The target is methylmalonyl-CoA epimerase from Chloroflexota: MGIEGLLKVGIAVKDLEEAKRLFGQVFGLASEGEDTYEPLSMRYSLSSLGNMLLELIQPTGPEGPIARFIKNHGEGLQHICFTVSDIEEVMKQLKQQGIEFVPESPFELDAAFGRAKFAFARPRAFNGVIVEFVEVVRPAA

The starting binder is a nanobody: QVQLVESGGALVQPGGSLRLSCAASGFTVSEYNMRWYRQAPGKEREWVAGMISLINAISYEDSVKGRFTISRDDARNTVYLQMNSLKPEDTAVYYCNVRLNTQYWGQGTQVTVSS

Predicted complex (target, then binder):
């Protein structure tokens, strides 16, 4: 069991096209893939940086986790994401240390990079930082 | 020194196929996110395909999905782009790219699909 790497850093923004333009102009970070995830009312853009990704995330409506984050905190760093080889075992070990997850079980979906399992730890345990864990079950073809 | 050298660009008929190569030196291709970009005349450089090293995953720009395949040969430290069912709109200079301490580009290889 263990953390295999830092996959991405997610930044909540109000205007994805403006943020893409700014990060492109200032840092040379071009958009390298975009998608909308309707169940969570968010649209995102990915850029590669070394072996990790920068993710810019805009809400697509007034509801959902990104919209709530912006309402409560403004735009900014919303989460970090680690890759793991066995998400159920990682969650089990962290729960034994008192770490809470919402939801309590990992959820599975098709992401841009393949079929994956996801888990989100409550930020309280990590000094206010939302921590995501990802296990890739089947890479994209 | 980090260096990327593309090759394999050619003139092809619509519906044809090409395989581009990107020979890398100065770093290990399997350790970083390798990408292909292209630039058509009068247009900005655009992302085409990429590899995400940490999870061994691949992604493609929508217009090339199902037609293009990115791959790599770790022993040769080389990244490939297999392009099938080529269309006139695929005409561009193709670049491979990596971002380490700074962004590195190859010189590019010209692909021309004549109608």
């Amino acid at each position: 069991m263990g953390i295999e790497g830092l996959l991405k850093v997610g930044i909540a923004v109000k205007d994805l096209e403006e943020a893409k333009r700014l990060f492109g102009q200032v840092f040379g970070l071009a958009s390298e893939g975009e998608d909308t995830y309707e169940p969570l009312s968010m649209r995102y853009s990915l850029s590669s940086l070394g072996n990790m990704l920068l993710e810019l995330i805009q809400p697509t409506g007034p509801e959902g986790p990104i919209a709530r984050f912006i309402k409560n905190h403004g735009e900014g760093l919303q989460h970090i994401c680690f890759t793991v080889s066995d998400i159920e075992e990682v969650m089990k070990q962290l729960k034994q240390q008192g770490i809470e997850f919402v939801p309590e079980s990992p959820f599975e979906l098709d992401a841009a990079f393949g079929r994956a399992k996801f888990a989100f730890a409550r930020p309280r345990a990590f000094n206010g930082v939302i921590v995501e864990f990802v296990e890739v079950v089947r890479p994209a073809a | 020194q980090v260096q990327l050298v593309e090759s394999g660009g050619a003139l092809v008929q619509p519906g044809g196929s090409l395989r581009l190569s990107c020979a890398a030196s100065g770093f290990t291709v399997s350790e970083y996110n390798m990408r292909w970009y292209r630039q058509a005349p009068g247009k900005e450089r655009e992302w085409v395909a990429g590899m995400i090293s940490l999870i061994n995953a691949i992604s493609y720009e929508d217009s090339v999905k199902g037609r293009f395949t990115i791959s790599r040969d770790d022993a040769r430290n080389t990244v490939y782009l297999q392009m099938n069912s080529l269309k006139p709109e695929d005409t561009a200079v193709y670049y491979c790219n990596v971002r380490l301490n700074t962004q590195y580009w190859g010189q590019g290889t010209q692909v021309t699909v004549s109608s």

Both chains are numbered sequentially, without antibody numbering conventions. The site centers on target residues S48 to L53, which the binder's CDR1 and CDR3 loops meet largely through backbone hydrogen bonds. CDR2 covers a hydrophobic patch formed by target L7, F113 and V136, while the framework lies against target A30 and E32. Nothing here is measured: every structure and every effect on binding is computed. Each variant is compared with the parent sequence, the best design so far.

Is binding impaired by changing Y to F at position 32 and R to M at position 99?

Prediction: Not at all; it's enhanced, and this variant becomes the parent sequence. In CDR1, F32 rests on target G50 as tyrosine does. In CDR3, M99 gives up arginine's hydrogen bonds to the backbone of target F27 and G28, but keeps the L49 contact and the backbone pairing with G50. Elsewhere, binder I58 engages target A140 and A141, and binder Y37 loses its hydrogen bond to target E32. An uncharged chain may suit the surface near L49, though neither change is tested alone.

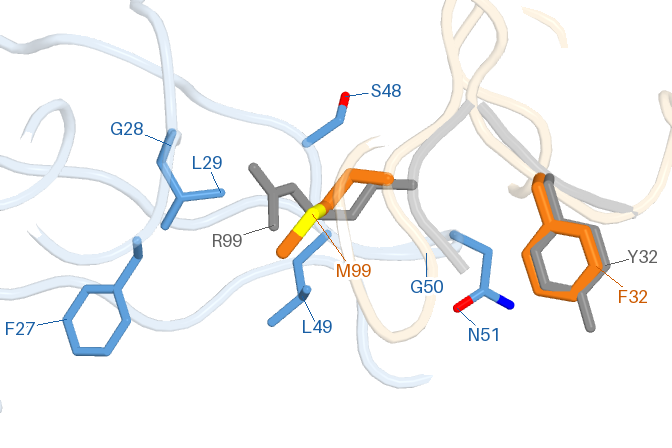
Positions 99 (R to M) and 32 (Y to F) appear with old side chains in gray, new ones in orange, and target residues, including F27, G28, L49 and G50, in blue. Only one of the repeated predictions is pictured each time, with dashes for its possible hydrogen bonds; the discussion ignores those that don't recur across predictions.

What's I to L at position 58 likely to do to binding?

Prediction: Likely enhance it, so L58 is carried forward. Both side chains at this CDR2 position touch target A141, and both residues pair with A140 through the backbone. The contacts don't explain the gain; leucine's branch, further from the backbone, may fit more comfortably.

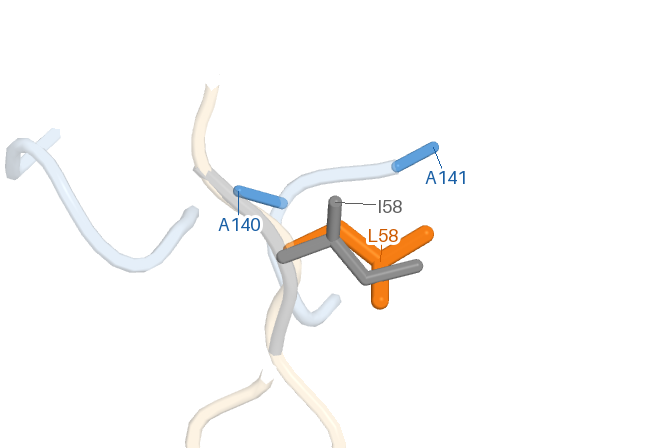
The I to L change at position 58 is shown beside target A140 and A141.

With N to K at position 56, L to R at position 58 and T to V at position 102, would the complex be more or less stable?

Prediction: More stable, and all three changes enter the parent sequence. R58 keeps leucine's contacts with target A140 and A141. Position 56 only grazes target P139 and A140 either way, and position 102 in CDR3 has no lasting contact. Binder I52 loosens against target L53. The added positive charge might suit the nearby end of the target chain, but no new contact accounts for the improvement.

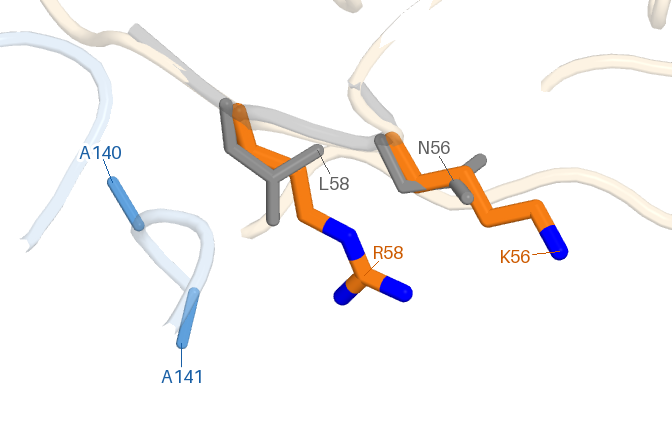
Positions 58 (L to R) and 56 (N to K) are shown with target A140 and A141.

Does binding suffer from F to M at position 32 and M to K at position 99?

Prediction: Yes, severely, and the parent sequence stands. M32 still touches target G50. K99 keeps target L29, L49 and G50, loses S48, and adds a hydrogen bond to the F27 backbone. Placing a charge beside leucines may cost more than that bond returns, but losing the ring at position 32 could also be responsible.

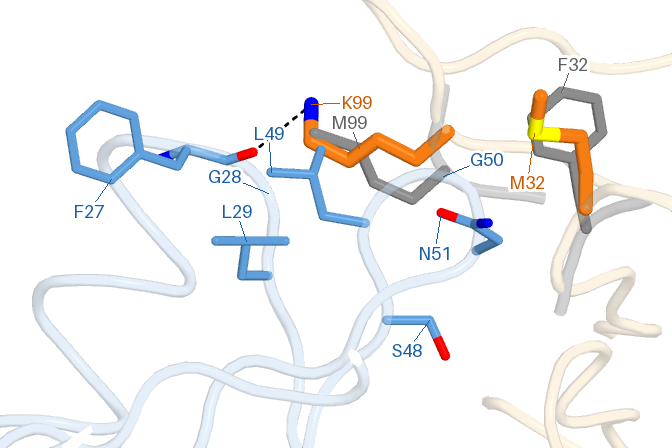
Positions 99 (M to K) and 32 (F to M) are shown with target F27, L29, L49 and G50.

How is I to M at position 52 likely to affect binding?

Prediction: It likely diminishes it, so I52 stays. In CDR2, isoleucine only brushes target L7, L53 and F113, whereas methionine settles against L53 and F113. Fuller contact therefore doesn't explain the result. Holding a flexible side chain still may carry a cost.

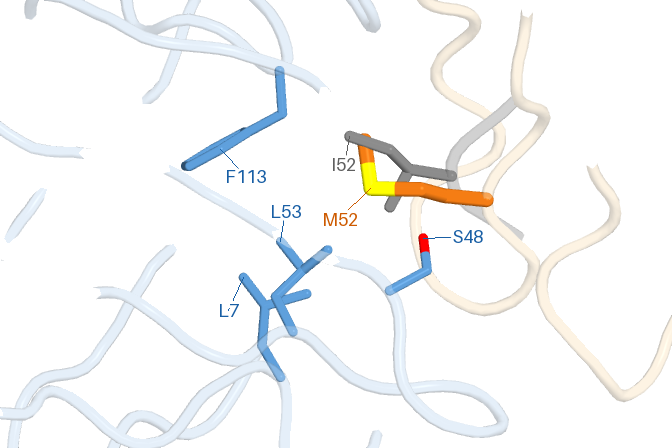
The I to M change at position 52 is shown among target L7, L53 and F113.

If F to W at position 32, R to N at position 35 and L to P at position 54 went into the binder, would the complex be more or less stable?

Prediction: Less stable, and none is kept. W32 reaches target N51 as well as G50. N35 trades arginine's salt bridge to target E32 for a hydrogen bond, and still bonds to S48. P54 keeps target N51 but loses G5. Binder Y37 and W47 gain contacts, while binder R58 loses its backbone bond to target A140. Proline may distort CDR2, though the changes can't be separated.

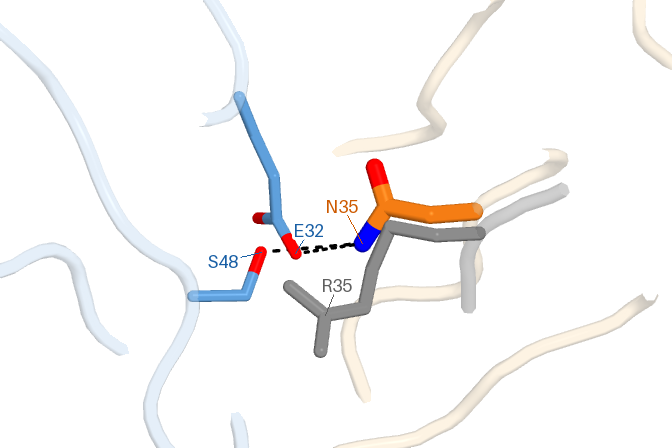
The R to N change at position 35 is shown with target E32 and S48.

Is binding weakened by N to Y at position 33?

Prediction: Yes, greatly, and N33 stays. This CDR1 asparagine hydrogen-bonds to target S48 and the M52 backbone, touches N51, and pairs its own backbone with G50. With tyrosine, the binder cannot be placed reliably on the target. The ring is probably too bulky for a space that suits a small amide.

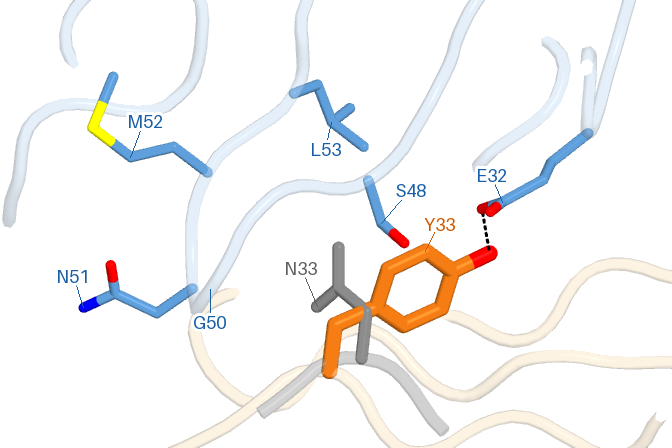
The N to Y change at position 33 is shown with target S48, G50, N51 and M52.

What are L to G at position 54 and I to V at position 55 likely to do to binding?

Prediction: Likely diminish it, leaving the parent sequence unchanged. L54 lies against target G5 and N51, while glycine hardly reaches N51. V55 keeps isoleucine's contacts with target F113 and V136 and adds L7. Since the hydrophobic patch stays covered, the missing leucine side chain is the more plausible cause.

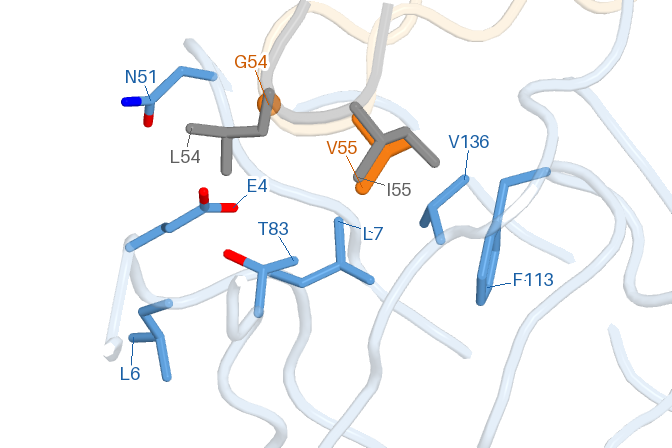
Positions 55 (I to V) and 54 (L to G) are shown with target L7, N51, F113 and V136.

Would L to F at position 54 make the complex more or less stable?

Prediction: Much less stable, so L54 stays. Phenylalanine touches target N51 but loses G5. Binder N33 also shifts, exchanging its hydrogen bond to target S48 for one to the G50 backbone. The ring seems to disturb the neighboring polar contacts, suggesting that shape matters here as well as hydrophobicity.

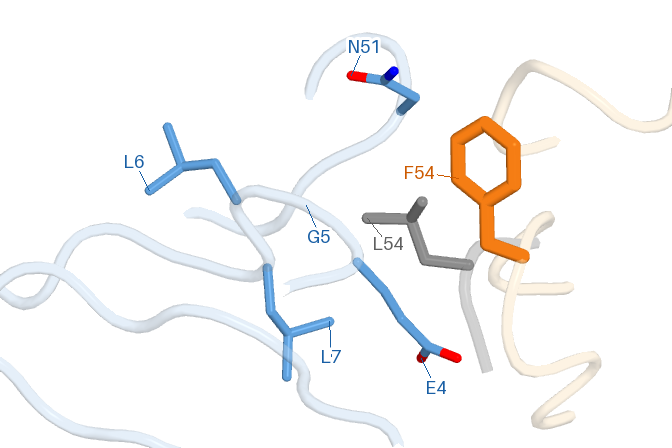
The L to F change at position 54 is shown with target G5, L7 and N51.

Do I to R at position 52 and I to S at position 55 impair binding?

Prediction: Yes, badly, and both are dropped. In the parent sequence, I55 sits against target F113 and V136, with I52 at the edge of the same patch. The variant has no dependable modelled position. A charge and a small hydroxyl are probably poor partners for this oily surface, though either change could dominate.

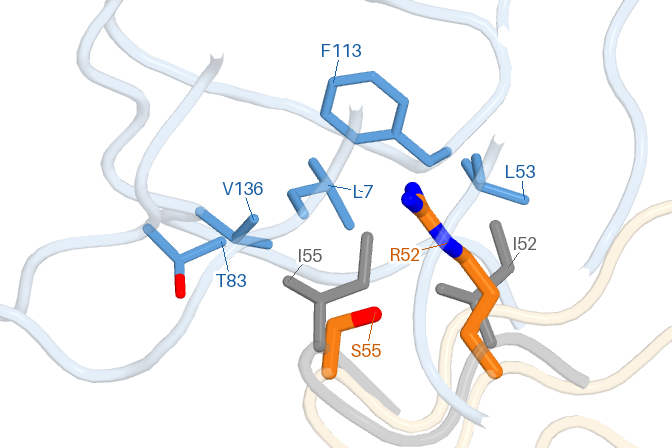
Positions 52 (I to R) and 55 (I to S), laid onto the parent's pose, are shown with target L7, L53, F113 and V136.

What effect on binding is expected from N to F at position 33, I to Y at position 52 and K to S at position 56?

Prediction: A large loss, so the parent sequence stands. Again the binder's placement is uncertain, leaving no new contacts to read. Phenylalanine cannot make N33's side-chain hydrogen bonds to target S48 and M52, while I52 and K56 have only light contacts to lose. The ring at position 33 may be enough to explain this, as with tyrosine.

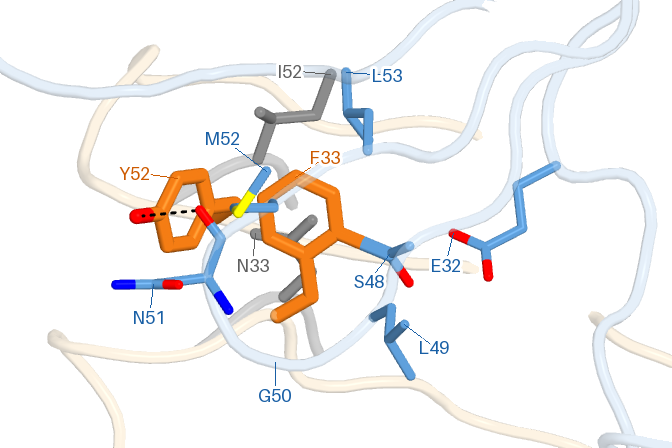
Positions 33 (N to F) and 52 (I to Y) are shown with target S48, G50, M52 and L53.

If the binder took E to S at position 31 and R to Y at position 58, would the complex be more or less stable?

Prediction: Far less stable, and neither is kept. Position 31 in CDR1 just skims target N51 with either residue, and Y58 retains arginine's contacts with target A140 and A141. The contacts don't explain the drop. Both changes remove a charge, which might matter at longer range.

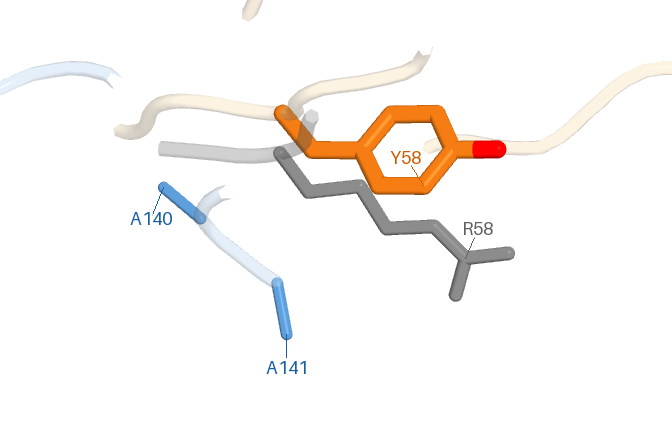
The R to Y change at position 58 is shown beside target A140 and A141.

Is binding impaired by R to G at position 35 and S to T at position 53?

Prediction: No, it's enhanced, and this variant becomes the parent sequence. G35 abandons arginine's salt bridge to target E32 and hydrogen bond to S48. In CDR2, T53 presses against target N51, which serine scarcely reaches. Binder Y37 gains a hydrogen bond to the target S31 backbone, and binder I52 regains target L53. Removing arginine may let the surfaces settle together, or threonine's extra methyl may supply the gain.

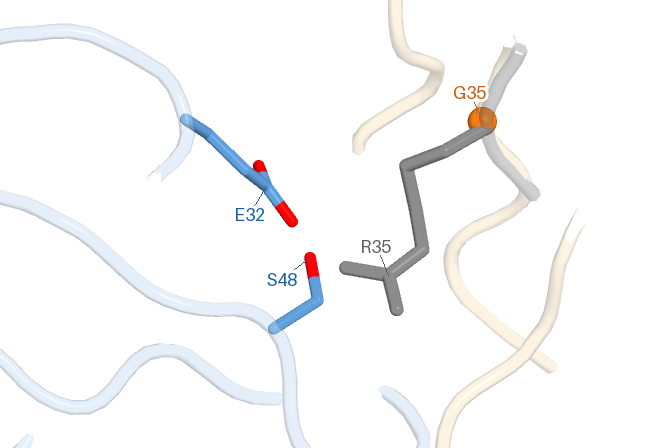
The R to G change at position 35 is shown with target E32 and S48.

What are F to S at position 32 and L to F at position 54 likely to do to binding?

Prediction: Likely diminish it sharply, so both are dropped. In the parent sequence, F32 covers target G50 and L54 meets G5, L7 and N51. The variant yields no trustworthy arrangement. F54 alone is already predicted to be harmful, so serine's share is unclear.

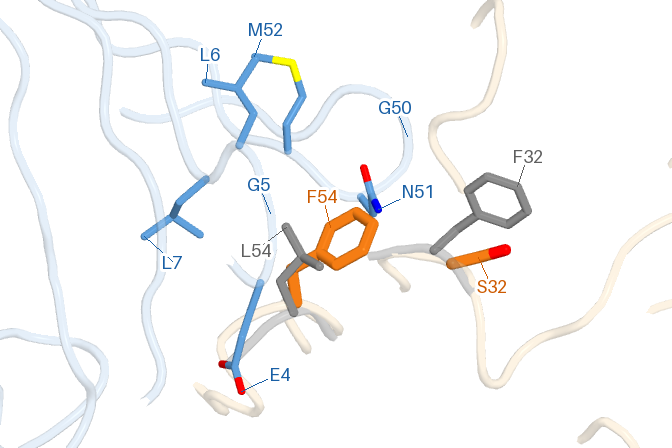
Positions 54 (L to F) and 32 (F to S), laid onto the parent's pose, are shown with target G5, L7, G50 and N51.

With N to R at position 33, would the complex be more or less stable?

Prediction: Much less stable, and N33 stays. The binder again cannot be positioned with any certainty. Arginine can donate hydrogen bonds, but it is probably too long to reproduce asparagine's fit between target S48 and M52.

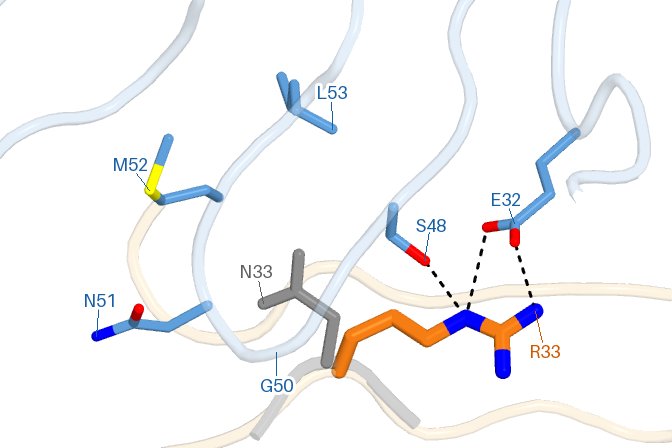
The N to R change at position 33 is shown with target S48, G50, N51 and M52.

The best design overall is the variant that introduces G35 and T53, and it also carries F32, K56, R58, M99 and V102. It is predicted to bind far better than the starting nanobody, with a confidently modelled interface.

Its sequence is: QVQLVESGGALVQPGGSLRLSCAASGFTVSEFNMGWYRQAPGKEREWVAGMITLIKARSYEDSVKGRFTISRDDARNTVYLQMNSLKPEDTAVYYCNVMLNVQYWGQGTQVTVSS

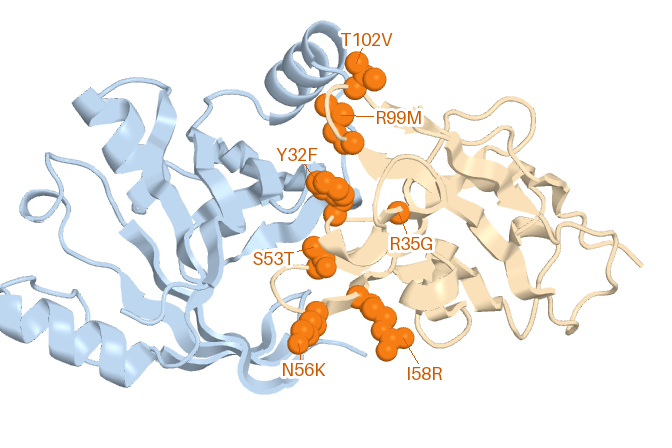
The final complex has the target in pale blue, the binder in pale orange, and side chains that differ from the start as orange spheres.

The predictions favor a binder that pairs with the backbone of target G50 from positions 33 and 99. At position 33 they favor asparagine, whose small amide reaches target S48 and M52; every larger replacement tried fares much worse. F32 over target G50 and an uncharged M99 against target L29 and L49 are favored together.

In CDR2, the predictions favor aliphatic side chains: I52 against target L53, L54 against G5, L7 and N51, and I55 on the L7, F113 and V136 patch. Binder R58 adds a backbone bond to target A140, while framework Y37 and W47 cover target A30 to E32. The salt bridge from position 35 appears dispensable, at least alongside T53.

They argue against bulk at position 33, methionine at 52 and phenylalanine at 54. Less directly, they disfavor glycine or proline at 54, lysine at 99, and polar side chains over the hydrophobic patch.